# A Nanobody on an Hsp20-Type Chaperone: Problems at the Interface

The target is an Hsp20-type molecular chaperone from Halobacteria, possibly one domain of it.

Target sequence: MSALRDALSDLPDAVFADLLESETSYLLVLDLPGVTAETAELRVEKGRLVVEARRDKRLPAEFDYVREERPLFLDAEVPLPPDAVADEAEASMERGTLEIRLPKREAASERTIPITTGDEDA

Starting nanobody sequence: QVQLVESGGGLVQPGGSLRLSCVDSRSISGRYFRNWYRQAPGKERELVAALFSSGKAIYADSVKGRFTISRDNAKNTVYLQMRDLKPEDTAVYYCNLEFPSRSYGDPWGQGTQVTVSS

This is the structural model for those sequences.
């Protein structure tokens, strides 16, 4: 949690994100306005989630920029939590919002180690 | 100063093919998009193809299945292979790079003219 929370604070100004957690999963929600599923790519590299996204900036023909700050290319890279199962991640895009669900790895089960007697009566 | 140089345009008949090249004199690290745009007379410049750092490509609907964007990193070159060209593809073609920290890509160069007519 803390490494991921810290990494999210380092995202570029144009990428806002929420991190949510349940008993079984993480949910990462990124605002990527103007991006569609076709113009975005989500992948895992070296234990990190990488999002690359491109958007169009259209404006009506009668307007000129006075101030142009919105990037065409949106880039985010965050570490995976150590208990996240990246192979089971699910992502969806709706109206410029990317939701990434990361299941948590099950904790190692408690188990009882049986103790056997070494009797050999032959 | 312009550091991207487009070439490979020309006059071709409908159904023909051309390969455009874009040579970058820079050595750039990090993630960025390599793009091809085009502008026909009297129209706005439009994205034709973009190449993600991973090598994934996206295309305008009007060129899907006919155009292929690719790169050769050893030569600092981006290509646009155009097949089955149509008169509607007539335009000046431009390449540029787009970086995450900028609101716009590189300055536009002169481009390379593609003309498709019989």
């Amino acid at each position: 949690m803390s490494a991921l929370r810290d990494a999210l604070s380092d995202l570029p100004d144009a990428v806002f994100a929420d991190l949510l957690e349940s008993e079984t999963s993480y949910l990462l929600v990124l605002d990527l306005p103007g991006v569609t599923a076709e113009t975005a790519e989500l992948r895992v590299e070296k234990g990190r989630l990488v999002v690359e996204a491109r958007r169009d900036k259209r404006l009506p023909a009668e307007f000129d920029y006075v101030r142009e700050e919105r990037p065409l290319f949106l880039d985010a890279e965050v570490p995976l939590p150590p208990d996240a199962v990246a192979d089971e991640a699910e992502a969806s895009m709706e109206r410029g919002t990317l939701e990434i669900r990361l299941p948590k790895r099950e904790a190692a089960s408690e188990r009882t180690i049986p103790i056997t007697t070494g009797d050999e009566d032959a | 100063q312009v550091q991207l140089v487009e070439s490979g345009g020309g006059l071709v008949q409908p159904g023909g093919s051309l390969r455009l090249s874009c040579v970058d004199s820079r050595s750039i690290s990090g993630r960025y998009f390599r793009n091809w745009y085009r502008q026909a007379p009297g129209k706005e410049r439009e994205l034709v193809a973009a190449l993600f750092s991973s090598g994934k490509a996206i295309y305008a609907d009007s060129v899907k299945g006919r155009f292929t964007i690719s790169r050769d990193n050893a030569k600092n070159t981006v290509y646009l292979q155009m097949r089955d060209l149509k008169p509607e593809d007539t335009a000046v073609y431009y390449c540029n790079l787009e970086f995450p920290s900028r609101s716009y890509g590189d300055p536009w160069g002169q481009g390379t003219q593609v003309t498709v007519s019989s």

Every structure and every effect below is computed, not measured: a structure prediction model scores the interface, and each verdict rests on that score. Residues are numbered sequentially along each chain.

## CDR loops in combination

Problem 1. The parent sequence is the starting nanobody. A variant carries K56→F + S101→N + S103→H. In CDR2, K56 hydrogen-bonds to the backbone of target A40 and lies against target E41. In CDR3, S101 has no steady contact, while S103 hydrogen-bonds with target K57 and E68 and touches target E68 and E69. What are these mutations predicted to do to the strength of the complex?

Solution. They are predicted to strengthen it, by a clear margin, and the variant becomes the parent sequence. F56 keeps E41 but loses the A40 hydrogen bond, and H103 keeps only its packing on E68 and E69. N101 gains most: packing on target P12 and L74, a backbone pairing with F73, and hydrogen bonds to D75. Asparagine's polar side chain probably suits D75, though the three mutations cannot be separated.

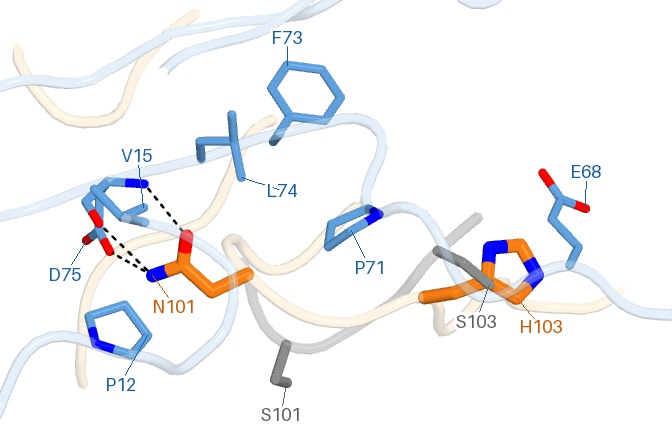
S103→H and S101→N in close-up, old side chains gray, new ones orange, and target P12, V15, E68, P71, F73, L74 and D75 blue. Only one of the repeated predictions is pictured each time, with dashes for its possible hydrogen bonds; the discussion ignores those that don't recur across predictions.

Problem 2. The next variant has A50→G + F52→V + N101→F. In CDR2, A50 packs on target F73, and F52 covers target T39, A40, E41, E52 and A53. N101 holds F73 and D75 through hydrogen bonds. True or false: this set is predicted to boost the binder's affinity for the target.

Solution. False; predicted affinity falls sharply, and the parent sequence stands. The model finds no reliable placement, so there are no new contacts to read. One likely factor is that phenylalanine at 101 cannot replace asparagine's side-chain hydrogen bonds to D75, but no single mutation can be blamed.

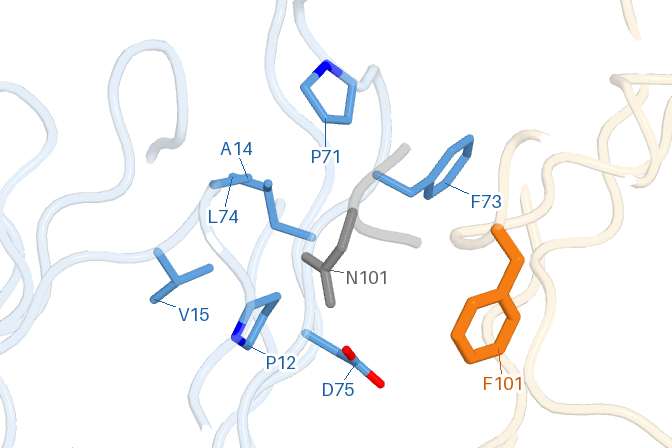
N101→F laid onto the earlier design's pose, with target P12, A14, V15, P71, F73, L74 and D75.

Problem 3. Now take N35→K + F99→Y + N101→Y. N35, in CDR1, packs on target F73; F99, in CDR3, only grazes the same residue; N101 hydrogen-bonds with F73 and D75. Is the interaction with the target likely to be reinforced?

Solution. No, it is predicted to be badly undermined, and the parent sequence is kept. The pose is too uncertain to show what the new side chains touch. Lysine may fit poorly at 35, where it brings a positive charge toward an aromatic target residue, but the other two changes could matter as much.

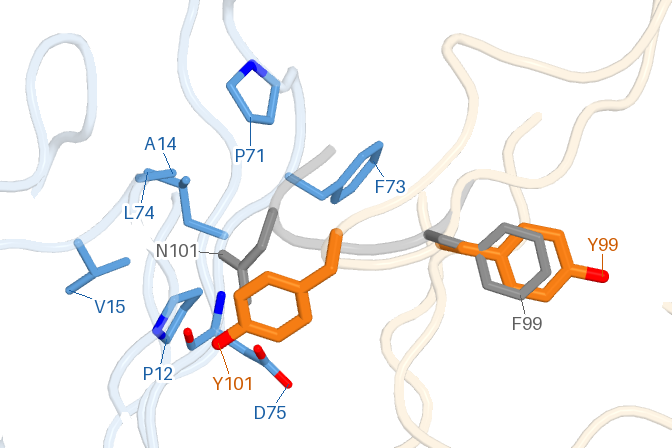
N101→Y and F99→Y laid onto the earlier design's pose, with target P12, A14, V15, P71, F73, L74 and D75.

Problem 4. This variant combines S54→W + E98→Y + P100→W. S54, in CDR2, hydrogen-bonds to target E41 and packs on R43. In CDR3, E98 packs on target F73 and P100 on L74 and D75. Does the set compromise predicted binding relative to the running best?

Solution. Yes, severely, so the parent sequence is unchanged. No dependable set of contacts emerges. Three bulky aromatic side chains replace smaller ones, and crowding is a reasonable suspicion, although the model does not show which of them causes trouble.

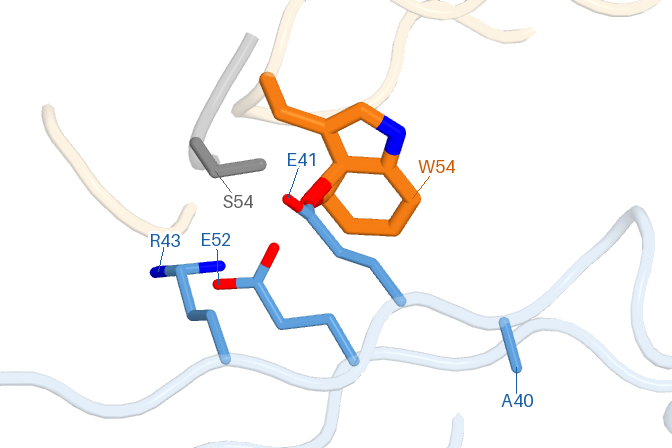
S54→W in close-up, with target A40, E41, R43 and E52.

Problem 5. Consider N35→Y + F56→W + H103→L. N35 packs on target F73, F56 on target E41, and H103 on target E68 and E69. What is this variant predicted to do to the strength of the complex?

Solution. It is predicted to weaken it greatly; the parent sequence remains. The placement is again unsettled. Leucine at 103 offers no polarity to the two acidic target residues there, which may contribute alongside the added bulk at 35 and 56.

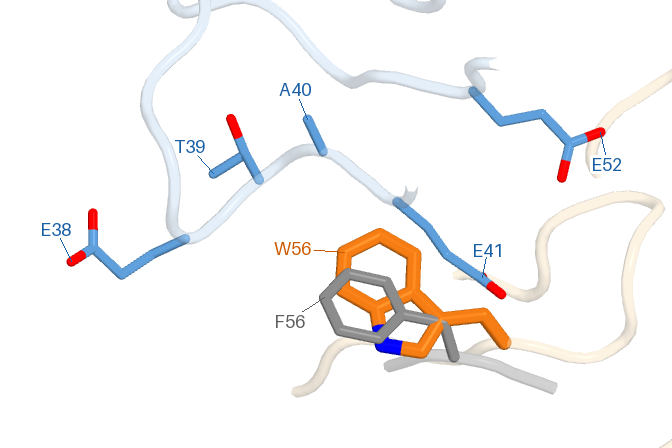
F56→W in close-up, with target E38, T39, A40, E41 and E52.

Problem 6. The mutations are S53→T + N101→S + H103→G. S53, in CDR2, hydrogen-bonds to target E52; N101 hydrogen-bonds with F73 and D75; H103 packs on E68 and E69. True or false: the trio is predicted to raise affinity.

Solution. False; predicted affinity drops a long way, and the parent sequence holds. The model does not commit to a pose. Glycine has no side chain to lay against E68 and E69, a plausible loss, but the trio leaves the cause open.

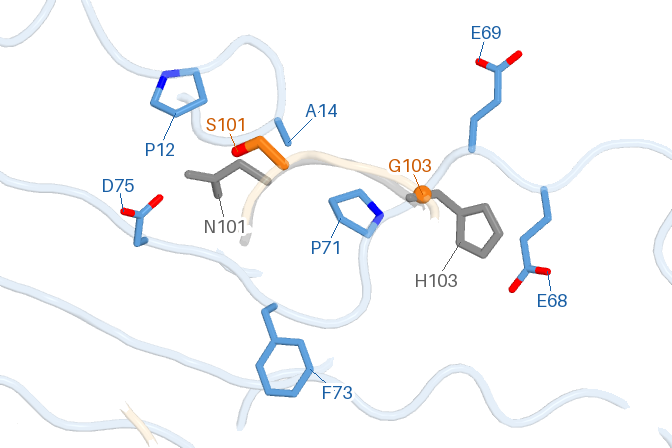
N101→S and H103→G in close-up, with target P12, A14, E68, E69, P71, F73 and D75.

## CDR2, position 52

Problem 7. A single mutation, F52→I, changes the CDR2 phenylalanine that spans target T39, A40, E41, E52 and A53. Is the interaction likely to be reinforced?

Solution. No, the prediction is a large loss, this time from one mutation alone. The parent sequence stays. No trustworthy contacts replace the old ones. Isoleucine is greasy but smaller and not aromatic, so it probably cannot cover the same stretch.

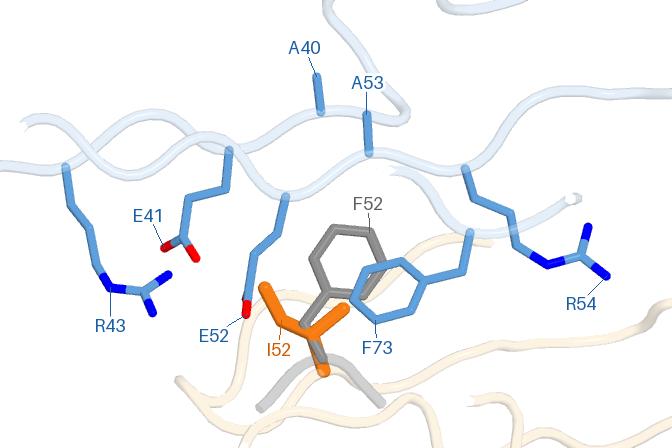
F52→I in close-up, with target A40, E41, R43, E52, A53, R54 and F73.

Problem 8. The same phenylalanine, with the same five target neighbors, is changed by F52→N. Does this compromise predicted binding relative to the running best?

Solution. Yes, and heavily; the parent sequence is retained. The binding pose is not resolved with confidence. Asparagine is small and polar, and likely gives up the broad aromatic surface that F52 lays over the target.

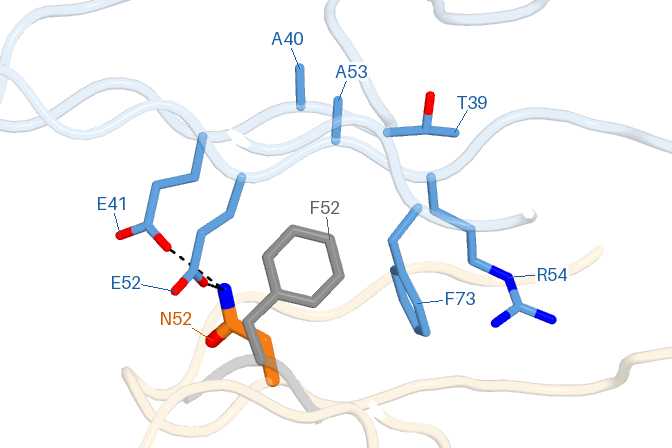
F52→N in close-up, with target T39, A40, E41, E52, A53, R54 and F73.

## CDR1 and CDR3 around target F73 and D75

Problem 9. The variant has F33→L + N35→Y + E98→I. All three parent residues pack on target F73, and F33, in CDR1, also touches E52. What are these mutations predicted to do to the strength of the complex?

Solution. They are predicted to weaken it severely, leaving the parent sequence in place. The new contacts cannot be read with any confidence. Since three neighbors of F73 change size or polarity at once, a disturbed fit there is a fair guess, not a finding.

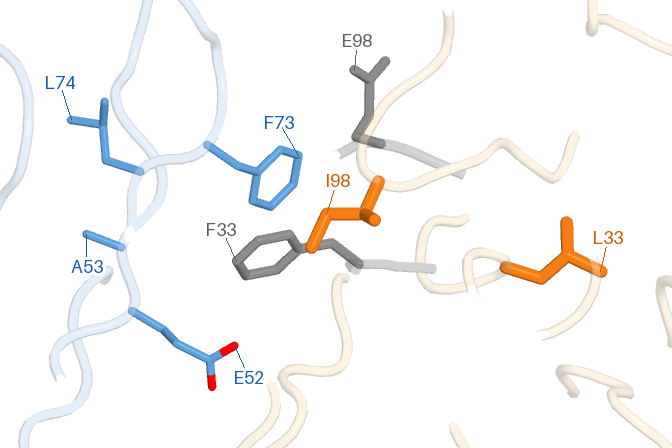
F33→L and E98→I laid onto the earlier design's pose, with target E52, A53, F73 and L74.

Problem 10. Here the set is R31→E + P100→I + N101→Y. R31, in CDR1, forms salt bridges with target D75 and E77; P100 packs on L74 and D75; N101 hydrogen-bonds with F73 and D75. True or false: affinity is predicted to go up.

Solution. False; it is predicted to go down by a large amount, and the parent sequence is kept. No firm pose is available. Glutamate at 31 would turn attraction to two acidic target residues into repulsion, a likely contributor among the three.

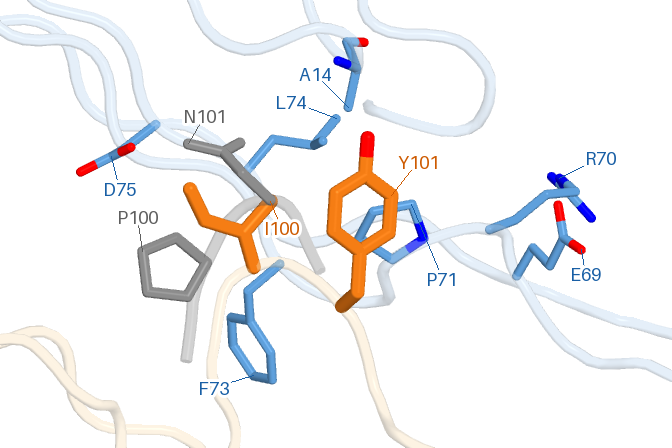
N101→Y and P100→I laid onto the earlier design's pose, with target A14, E69, R70, P71, F73, L74 and D75.

Problem 11. Now R31→K + P100→L + N101→I, at the same three positions and with the same parent contacts. Is the interaction likely to be reinforced?

Solution. No, it is predicted to be strongly undermined; the parent sequence stands. The model again gives no clear placement. Lysine preserves the positive charge at 31, so charge loss is not the explanation here. Isoleucine's inability to hydrogen-bond to D75 through its side chain may be part of it.

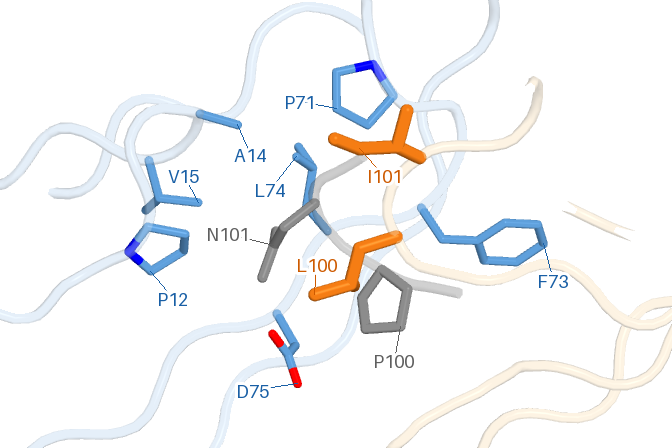
N101→I and P100→L laid onto the earlier design's pose, with target P12, A14, V15, P71, F73, L74 and D75.

## CDR2 edge and CDR1

Problem 12. F56→A is made alone. F56, in CDR2, packs on target E41. Does it compromise predicted binding relative to the running best?

Solution. Yes, plainly, though not drastically; the parent sequence stays. A56 scarcely reaches E41, and N35 and A50 lose their packing on target F73, while R31 and E98 gain salt bridges with E52 and R54. Alanine is probably too small to fill the place of the ring.

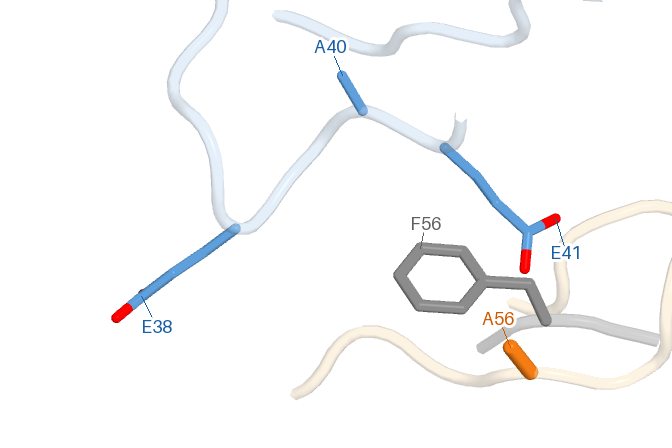
F56→A in close-up, with target E38, A40 and E41.

Problem 13. The variant has I28→T + G30→S + S53→T. I28 and G30, in CDR1, make no steady contact, and S53 hydrogen-bonds to target E52. What is the predicted effect on the strength of the complex?

Solution. The complex is predicted to be clearly stronger, and this variant becomes the parent sequence. T53 keeps the hydrogen bond and also packs on E52, perhaps thanks to threonine's extra methyl group. F52 now reaches target R54 and F73, while R31 loses contacts. Positions 28 and 30 still touch nothing steadily, and their share is unknown.

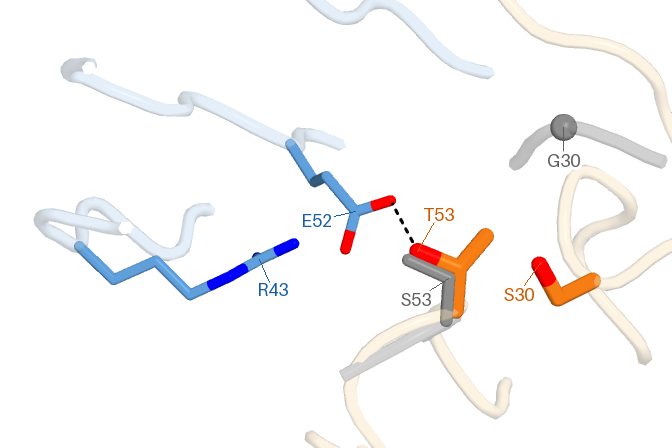
S53→T and G30→S in close-up, with target R43 and E52.

Problem 14. S54→A is made alone, on that new parent. S54 hydrogen-bonds to target E41 and packs on R43. True or false: the mutation is predicted to boost affinity.

Solution. True; predicted affinity goes up clearly, and the parent sequence now carries A54. The hydrogen bond to E41 is gone, but packing on R43 remains, and the backbone of T53 gains a hydrogen bond to E52. Perhaps alanine, being nonpolar, pays less for being buried; the contacts alone do not settle it.

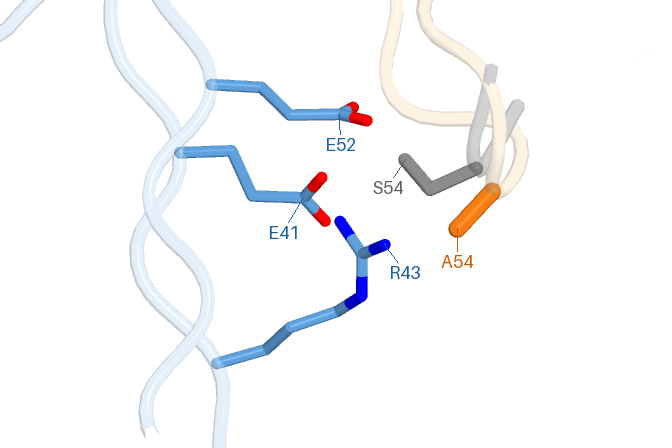
S54→A in close-up, with target E41, R43 and E52.

## CDR2 and its neighbors

Problem 15. F52→V is tried alone. F52 now packs on target T39, A40, E41, E52, A53 and F73. Is the interaction likely to be reinforced?

Solution. No, a large loss is predicted, and the parent sequence is unchanged. The model offers no settled pose. Valine is much smaller than phenylalanine and has no ring, so it likely leaves much of this surface uncovered.

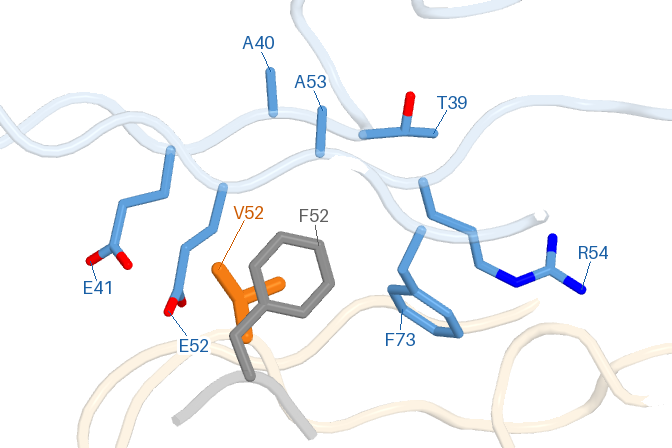
F52→V laid onto the earlier design's pose, with target T39, A40, E41, E52, A53, R54 and F73.

Problem 16. F56→R replaces a ring that packs on target A40 and E41. Does it compromise predicted binding relative to the running best?

Solution. Yes, by a wide margin, despite attractive new contacts; the parent sequence stays. R56 forms a salt bridge with E41 and hydrogen bonds to the backbone of E38 and A40. Yet F52 loses A53 and F73, and A50 loses F73. The charged side chain apparently does not repay that lost packing.

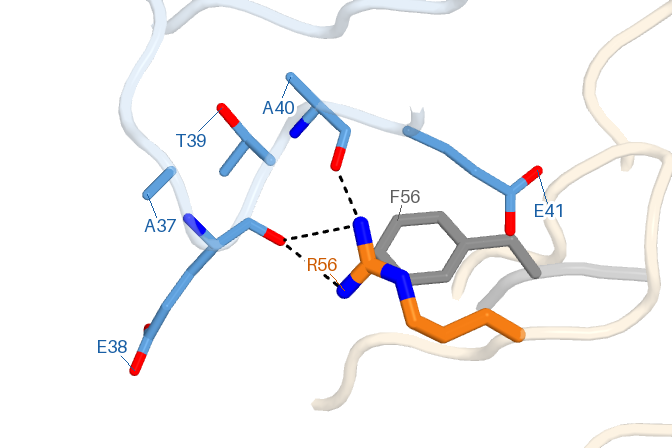
F56→R in close-up, with target A37, E38, T39, A40 and E41.

Problem 17. Take F56→I + I58→F + N101→A. F56 packs on target A40 and E41; I58, in CDR2, on T39 and R54; N101 touches P12 and hydrogen-bonds with F73 and D75. What is the set predicted to do to the strength of the complex?

Solution. It is predicted to weaken it greatly, so the parent sequence holds. No contacts can be assigned reliably. Alanine cannot make asparagine's side-chain hydrogen bonds to D75, one probable cost among three changes.

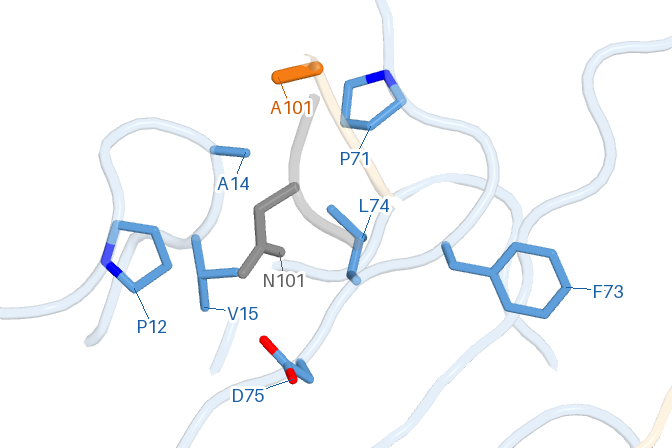
N101→A laid onto the earlier design's pose, with target P12, A14, V15, P71, F73, L74 and D75.

Problem 18. F52→L is made alone, against the same six target neighbors of F52. True or false: predicted affinity rises.

Solution. False; it falls far, and the parent sequence remains. L52 still packs on E52 and F73 but loses T39, A40, E41 and A53. Leucine, lacking the flat ring, probably cannot span both sides of the site.

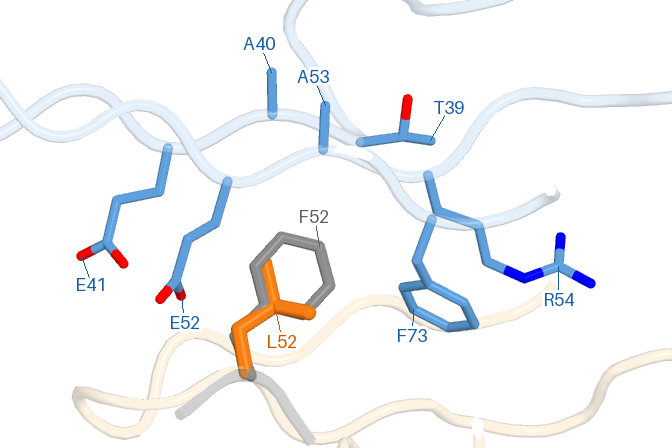
F52→L in close-up, with target T39, A40, E41, E52, A53, R54 and F73.

Problem 19. F56→W swaps one aromatic residue for a larger one, where F56 packs on target A40 and E41. Is the interaction likely to be reinforced?

Solution. No, it is predicted to be undermined, plainly but not hugely; the parent sequence is kept. W56 holds A40 and E41 and adds T39, while F52 loses T39. The larger ring may intrude on its neighbor's place, though the contacts explain the drop only in part.

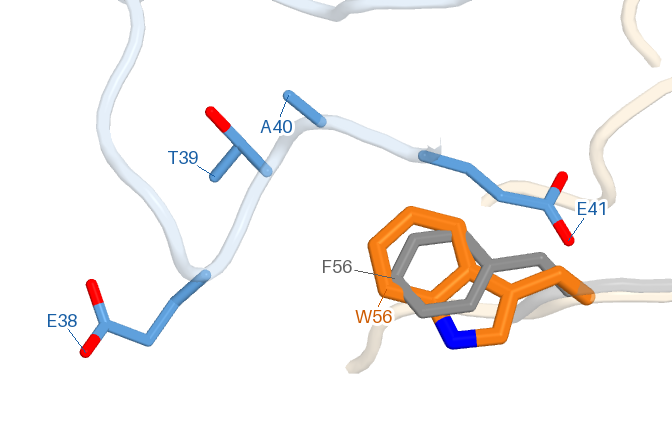
F56→W in close-up, with target E38, T39, A40 and E41.

## The best design and what this target wants

The overall best is the variant completed by S54→A. It is predicted to be far better than the starting nanobody, with only moderate confidence in its interface.

Final sequence: QVQLVESGGGLVQPGGSLRLSCVDSRSTSSRYFRNWYRQAPGKERELVAALFTAGFAIYADSVKGRFTISRDNAKNTVYLQMRDLKPEDTAVYYCNLEFPNRHYGDPWGQGTQVTVSS

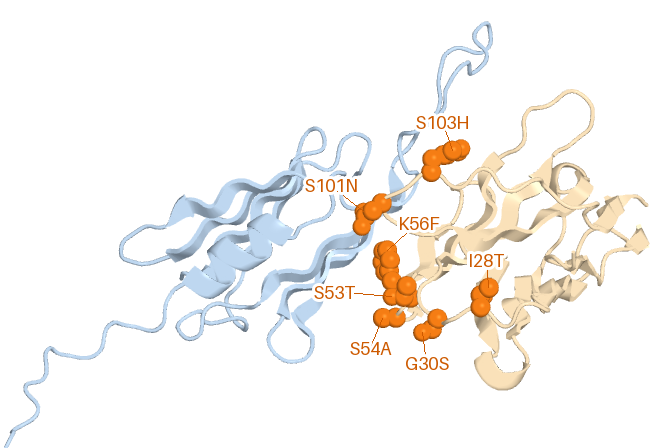
The whole final complex, target pale blue and binder pale orange, with side chains that differ from the start as orange spheres.

The predictions favor a large aromatic residue at the center of CDR2. F52 is the firmest lesson: valine, isoleucine, leucine and asparagine each fail badly on their own. Position 56 favors phenylalanine specifically. Alanine and tryptophan are worse, and arginine is much worse even with a salt bridge to target E41, so neither charge nor extra bulk is a safe substitute there.

Beside them, a small nonpolar residue at 54 is favored over serine, and threonine at 53 seems to suit target E52, though it arrived with two other changes.

In CDR3, N101 appears valuable for its hydrogen bonds with target F73 and D75. Every set that replaces it does much worse, but always alongside other mutations. The same doubt covers F33, N35, E98, P100 and H103: keeping them is the cautious choice, not a proven need. Reversing the charge at R31 looks risky near acidic target residues, but that too was never tested alone.